User: The target is the N-terminal domain of Rho termination factor from Marinomonas: MTTYTKSQLSSLNEEELIQIGADEYNLELDDSMSKTALVEEIWASIKASIKASKENEKDAKESLDSTPADKKEKVKITIAKGGENDPDYVTPAINGRVWQIKRGVEVEVPKFVARHIQKLTQTVYKPVQDSSGKVIGKKAEEVARFNVQTNF
The starting minibinder is: DEVVVFYDINEIKSPEELEALIAFLRRQIRYLERNPDSEANRENLRELKRMLRRAERKYRELASS

Predicted starting complex, target first:
Amino acid sequence: MTTYTKSQLSSLNEEELIQIGADEYNLELDDSMSKTALVEEIWASIKASIKASKENEKDAKESLDSTPADKKEKVKITIAKGGENDPDYVTPAINGRVWQIKRGVEVEVPKFVARHIQKLTQTVYKPVQDSSGKVIGKKAEEVARFNVQTNF
Amino acid sequence: DEVVVFYDINEIKSPEELEALIAFLRRQIRYLERNPDSEANRENLRELKRMLRRAERKYRELASS
């Protein structure tokens, strides 16, 4: 609930900063970090949260306009199944709303939920090769977390 | 097995419904924690845990009124 300014964070001690980071932003901070480093990590998370809110402003407006989610326009999607060890369901949580959506079957969900799932990414590592095809390293790439079939 | 389950914490008015949401969230969190898994599952867990804390707070407020 409380939004901290950078100045307010700087006035807190290390124990309070570690507690706030863990409780409100799910940060893994420790006492080996300087106070300045602790403040910067928490502030970066605050800025990212603000940016994420702006990018989802359209979806947040739909959630806050007092129209129940089940009355909003719905679209049909199919989320491809993952591997044998992957979850059978996808569980997005958006602004106090949560869905459990079965993979591998066609379902109807509000359009903003489908867009949210499409935006989720994961890190994969691809080999880096020289001109002769020899693997010389790996690089990280961000790819779509789920394969979502849609008609929109 | 239901293909879509939906909860909206903003529309829940009774402690009983909130208990159902809390049980649902706890079950999903346990399920994801058992999977040997990636950075992506940790992100989903963080979102679910944040919602669980919000639901538990609302439950305490309703139960204590």
């Amino acid at each position: 609930m409380t939004t901290y300014t950078k100045s307010q964070l700087s006035s807190l001690n290390e124990e309070e900063l570690i507690q706030i980071g863990a409780d409100e932003y799910n940060l893994e901070l420790d006492d080996s970090m300087s106070k300045t480093a602790l403040v910067e990590e928490i502030w970066a998370s605050i800025k990212a949260s603000i940016k994420a809110s702006k990018e989802n402003e359209k979806d947040a407006k739909e959630s806050l306009d007092s129209t129940p989610a089940d009355k909003k326009e719905k679209v049909k999607i199919t989320i491809a199944k993952g591997g044998e060890n992957d979850p059978d369901y996808v569980t997005p949580a958006i602004n106090g709303r949560v869905w459990q959506i079965k993979r591998g079957v066609e379902v109807e969900v509000p359009k903003f939920v489908a867009r949210h799932i499409q935006k989720l990414t994961q890190t994969v590592y691809k080999p880096v090769q020289d001109s002769s095809g020899k693997v010389i390293g790996k690089k990280a790439e961000e790819v779509a977390r789920f394969n979502v079939q849609t008609n929109f | 097995d239901e293909v879509v389950v939906f909860y909206d914490i903003n529309e829940i008015k009774s402690p009983e419904e909130l208990e159902a949401l809390i049980a649902f969230l706890r079950r999903q969190i346990r399920y994801l924690e058992r999977n040997p898994d990636s950075e992506a599952n940790r992100e989903n867990l963080r979102e679910l845990k944040r919602m669980l804390r919000r639901a538990e707070r609302k439950y305490r407020e309703l139960a204590s009124s």
Where does it sit?

Advisor: Its first strand pairs with the target's backbone from G96 to K102, while its helices reach target T91 and R145. All structures and binding changes here are computed predictions, not observations.

User: Characterise the binding outcome of the binder mutations E2P, V4I, F24M and R54W together.

Advisor: Predicted binding improves, making this mutant the parent sequence. P2 gains a backbone hydrogen bond to target Y89, and the larger I4 trades target V107 for W99 and I101. M24 keeps only target V98, and W54 has no lasting contact. The pose also shifts, bringing binder N44 to target H116, so no single mutation earns the credit.

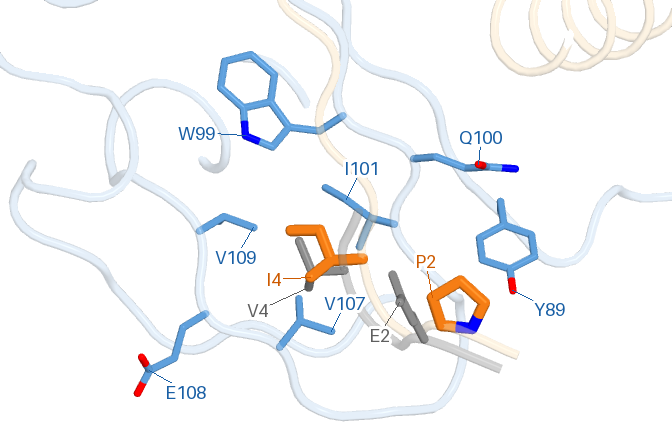
V4I and E2P near target Y89, W99 and I101, with old side chains gray, new ones orange and target residues blue. These views use one predicted model apiece and draw its polar contacts as dashes; the discussion ignores those that don't recur across predictions.

User: Does the Q28R, E47S, L48F, M51F mutant bind less well than the parent sequence?

Advisor: Yes, far less well by prediction, with no reliable pose. In the parent, Q28 touches target T91, and the other positions cover target A93 through V98. Shortening E47 and adding bulky rings may spoil that fit.

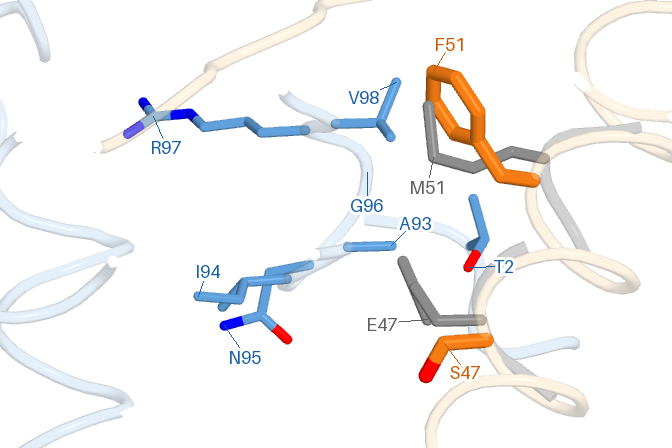
E47S and M51F, laid onto the parent's pose, beside target A93 through V98.

User: Tell me whether I4K tends to improve or spoil binding.

Advisor: It is predicted to spoil it badly, leaving no credible pose. I4 rests against target W99 and I101, a hydrophobic patch that probably cannot accommodate lysine's charge.

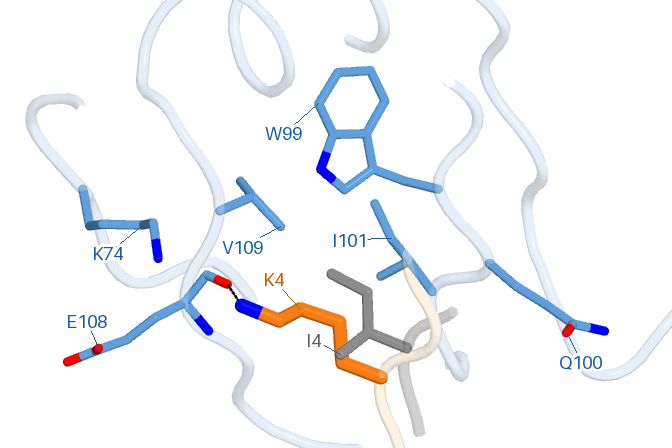
I4K beside target W99 and I101.

User: Can D8N out-bind the parent sequence?

Advisor: No, it is predicted to tie, so the parent stays. Neutral N8 still touches target R97 but loses the salt bridge. Either that bridge matters little, or binder D37 compensates by reaching target T123 as the pose shifts.

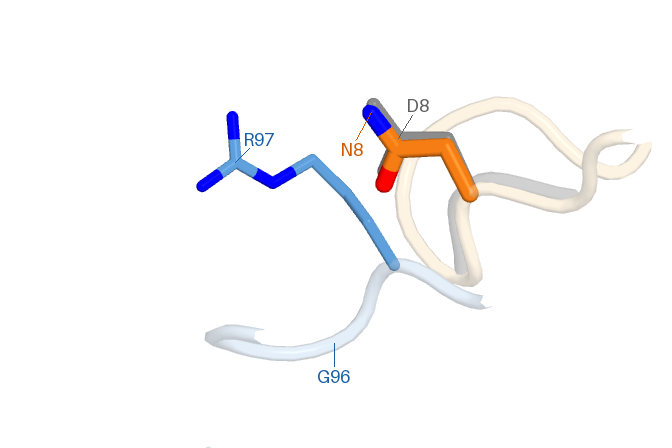
D8N beside target G96 and R97.

User: Characterise the outcome of I9D.

Advisor: Predicted binding is severely impaired, and no dependable pose remains. I9 lies against target G96 and hydrogen-bonds to it backbone to backbone. Aspartate could make that bond too, so the trouble is probably a charge replacing a hydrophobic side chain.

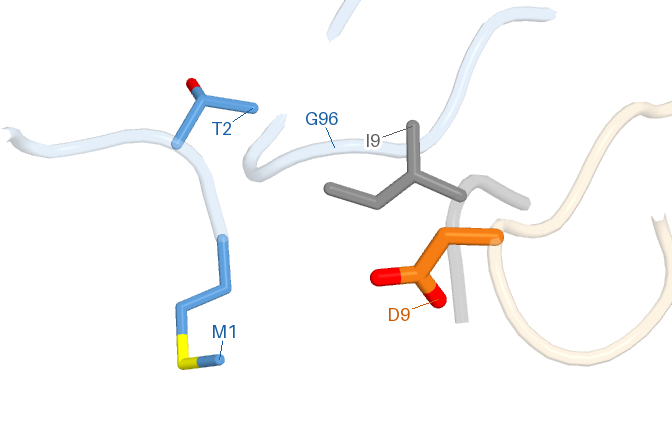
I9D, laid onto the parent's pose, near target G96.

User: Does the L32V, K49Q mutant bind less well?

Advisor: No, it is expected to bind about as well, and the parent stays. Neither position steadily touches the target before or after.

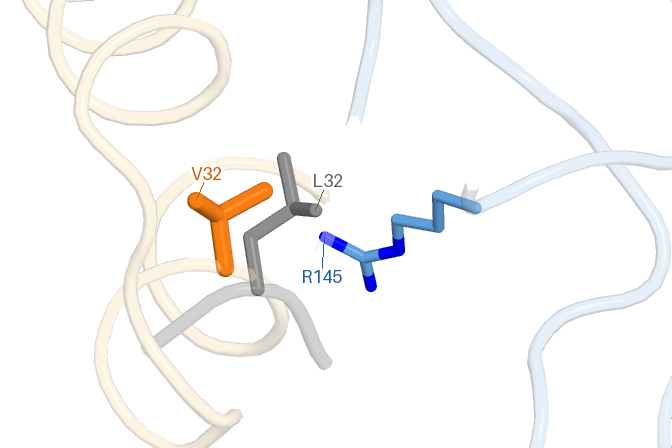
L32V near target R145.

User: Do S38T, N41S, N44D and L48G together improve or spoil binding?

Advisor: They spoil it in the prediction. T38 and S41 keep their hydrogen bonds to target T121. D44 holds target H116 but loses the backbone of T91 and A93, perhaps because aspartate lacks asparagine's donor group. G48 gives up packing against target A93. Either loss could contribute.

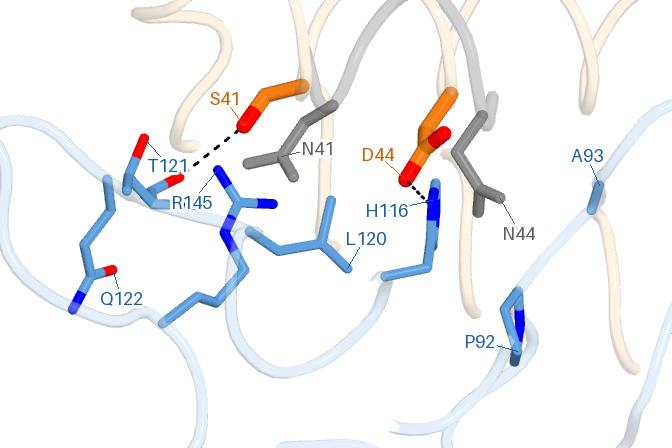
N44D and N41S near target A93, H116 and T121.

User: Can the Q28E, L32Y mutant out-bind the parent sequence?

Advisor: Yes, it is predicted to, and it becomes the parent. Position 28 exchanges contact with target T91 for a salt bridge to R145. Y32 reaches target L120 and R145 where leucine made no steady contact, and hydrogen-bonds to the arginine. An acid and a polar aromatic ring plausibly suit that long, positive side chain, though their shares are not separated.

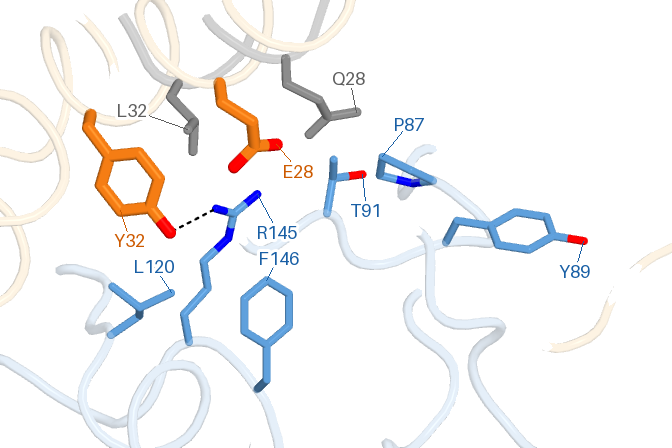
Q28E and L32Y near target T91, L120 and R145.

User: Characterise the outcome of N44H.

Advisor: Predicted binding is impaired. H44 retains target H116 and L120 and adds P92 and A93, but binder Y7 loses its packing against target V98 and Q100. The larger ring may nudge the binder out of place.

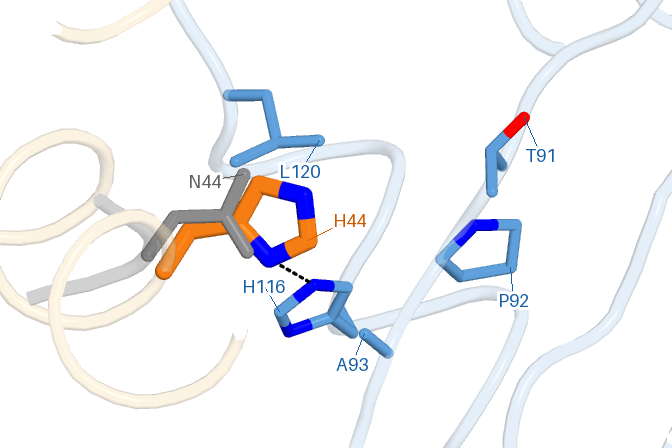
N44H among target P92, A93, H116 and L120.

User: Does the D1S, V5Y, E47A, K49R mutant bind less well?

Advisor: Yes, by prediction. Y5 adds packing with target Y89 and Q100, but S1 loses the salt bridge to target K102, A47 loses the hydrogen bond to target N95's backbone, and R49 leaves target E24. The losses seem to outweigh the gain.

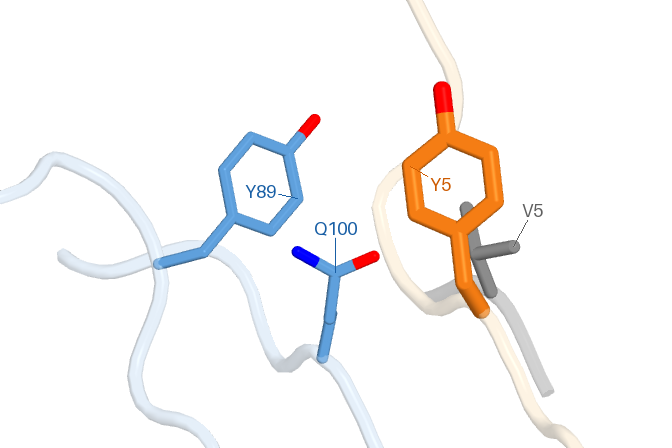
V5Y beside target Y89 and Q100.

User: Do N10D and N44H together improve or spoil binding?

Advisor: They are predicted to spoil it. Position 10 stays clear of the target, and H44 makes the same contacts as before. Since N44H alone is also unfavorable, it is the likely cause.

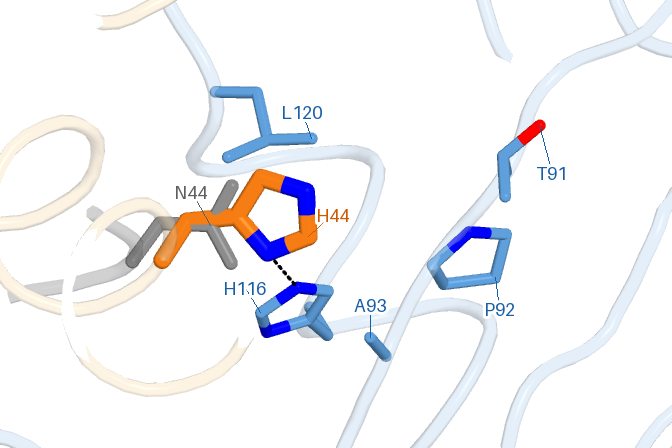
N44H near target A93, H116 and L120.

User: Can the D1E, Y31N, R46A, M51I mutant out-bind the parent sequence?

Advisor: No, it falls short in the prediction. E1 loses target K102, A46 loses its hydrogen bond to target S49, and I51 keeps G96 but leaves A93 and I94. N31 swaps packing against target R145 for a backbone hydrogen bond. The pose shifts and binder E28's salt bridge breaks, so several causes are possible.

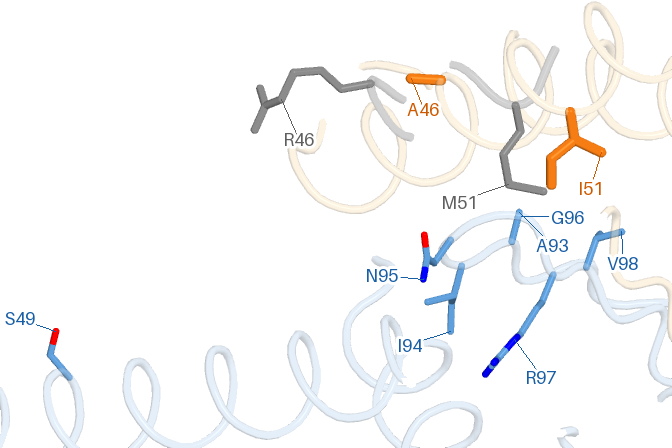
M51I and R46A near target S49, A93, I94 and G96.

User: Characterise the outcome of Y32V with R60N.

Advisor: Predicted binding is greatly impaired. V32 no longer reaches target L120 or R145, and N60 loses a salt bridge to target E16. Valine's earlier tolerance involved replacing a leucine with no contacts to lose. Removing tyrosine probably costs more, though R60N may share the blame.

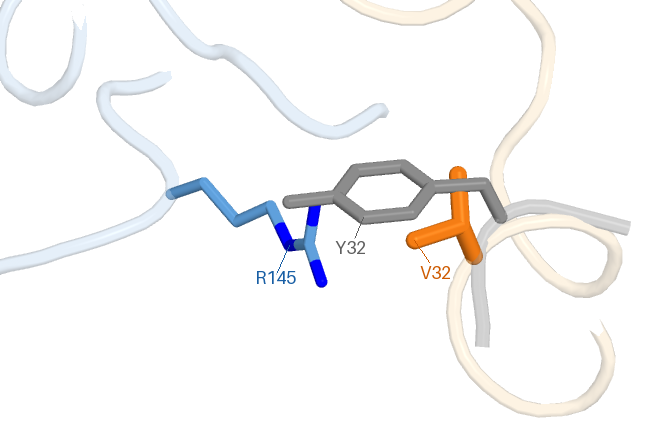
Y32V near target R145, with the old binder laid onto the new pose.

User: Does M51I alone bind less well?

Advisor: Yes, it is predicted to. I51 keeps target A93 and G96 but trades I94 for V98, while binder W54 loses G96. Flexible methionine probably follows this loop better than branched isoleucine.

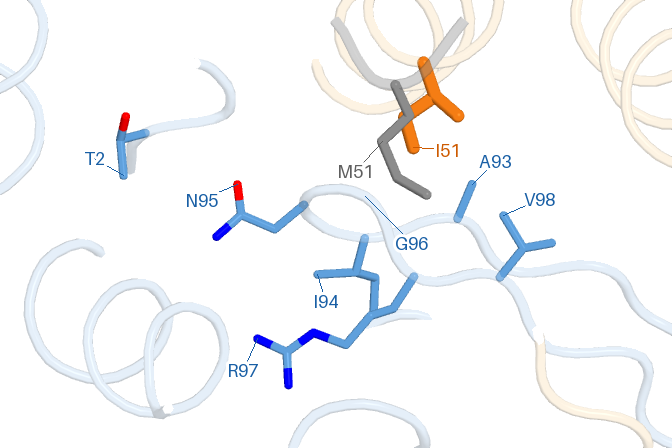
M51I beside target A93, I94, G96 and V98.

User: Do I9V, L25N, E28H and Y32T together improve or spoil binding?

Advisor: They spoil predicted binding severely, and no convincing pose emerges. The acid and ring that hold target R145 both disappear, which may be enough. However, position 9 also shrinks beside target G96, and position 25, which only grazes target A93, turns polar.

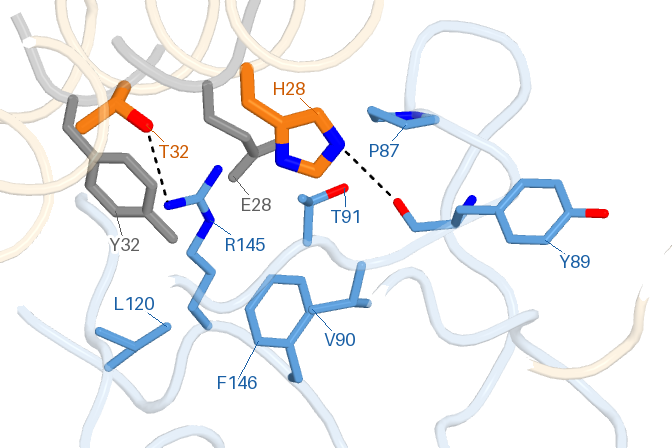
E28H and Y32T near target L120 and R145.

User: Can the D1Q, P2I, N35Y, A40R mutant out-bind the parent sequence?

Advisor: No, it is predicted to fall far short. I2 keeps the backbone bond to target Y89, and Y35 gains target R145, but Q1 and binder E28 lose the salt bridges to K102 and R145. R40 also puts a positive charge where alanine touches target K119, which may add repulsion.

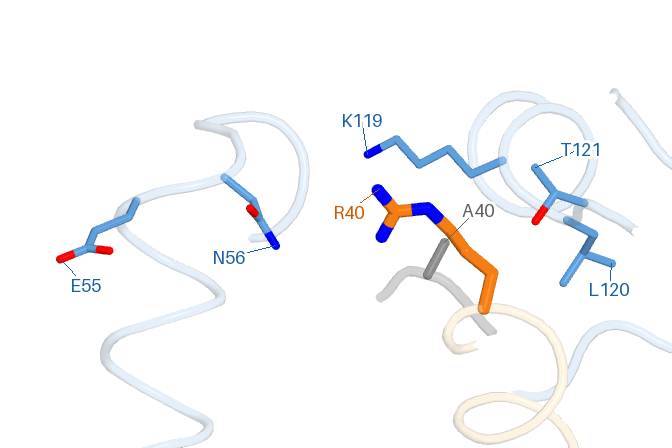
A40R near target K119, L120 and T121.

User: Characterise the outcome of A20E.

Advisor: Predicted binding improves, and the mutation is kept. Neither side chain steadily touches the target. Binder E28 gains target T91 and binder R50 bonds to target N95, while other contacts fade, so the contacts offer no clear explanation.

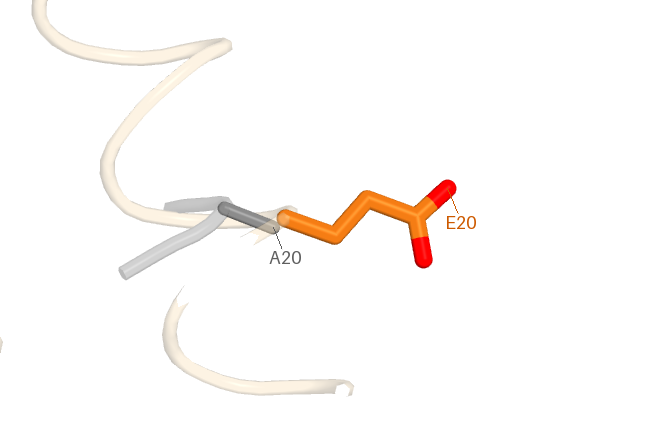
A20E, with no target residue close enough to be drawn.

User: Which design is best overall?

Advisor: The A20E mutant, which also carries E2P, V4I, F24M, Q28E, L32Y and R54W, is predicted to bind far better than the start. Its sequence is: DPVIVFYDINEIKSPEELEELIAMLRREIRYYERNPDSEANRENLRELKRMLRWAERKYRELASS

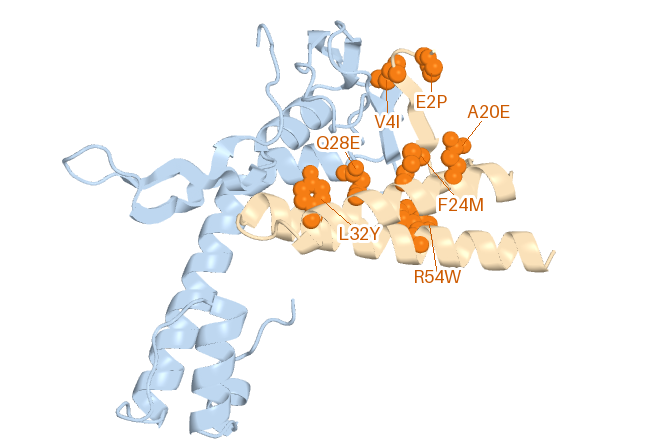
The final complex, with the target pale blue, the binder pale orange and side chains that differ from the start as orange spheres.

User: What does this target want from a binder?

Advisor: The predictions favor a strand paired with target G96 through K102, with hydrophobic side chains at binder position 4, against W99 and I101, and position 9, against G96. On the helices they favor compact N44 at target H116 and flexible M51 along A93 to G96. Single mutations support these choices.

Combined mutations suggest an acid at 28 and tyrosine at 32 for target R145, D1 for K102, and E47 for N95's backbone. Binder S38 and N41 supply hydrogen bonds to target T121, and E20 is favored for unclear reasons.

The predictions argue against lysine at 4, aspartate at 9, histidine at 44 and isoleucine at 51 and, less certainly, against removing Y32 or placing a positive charge beside target K119.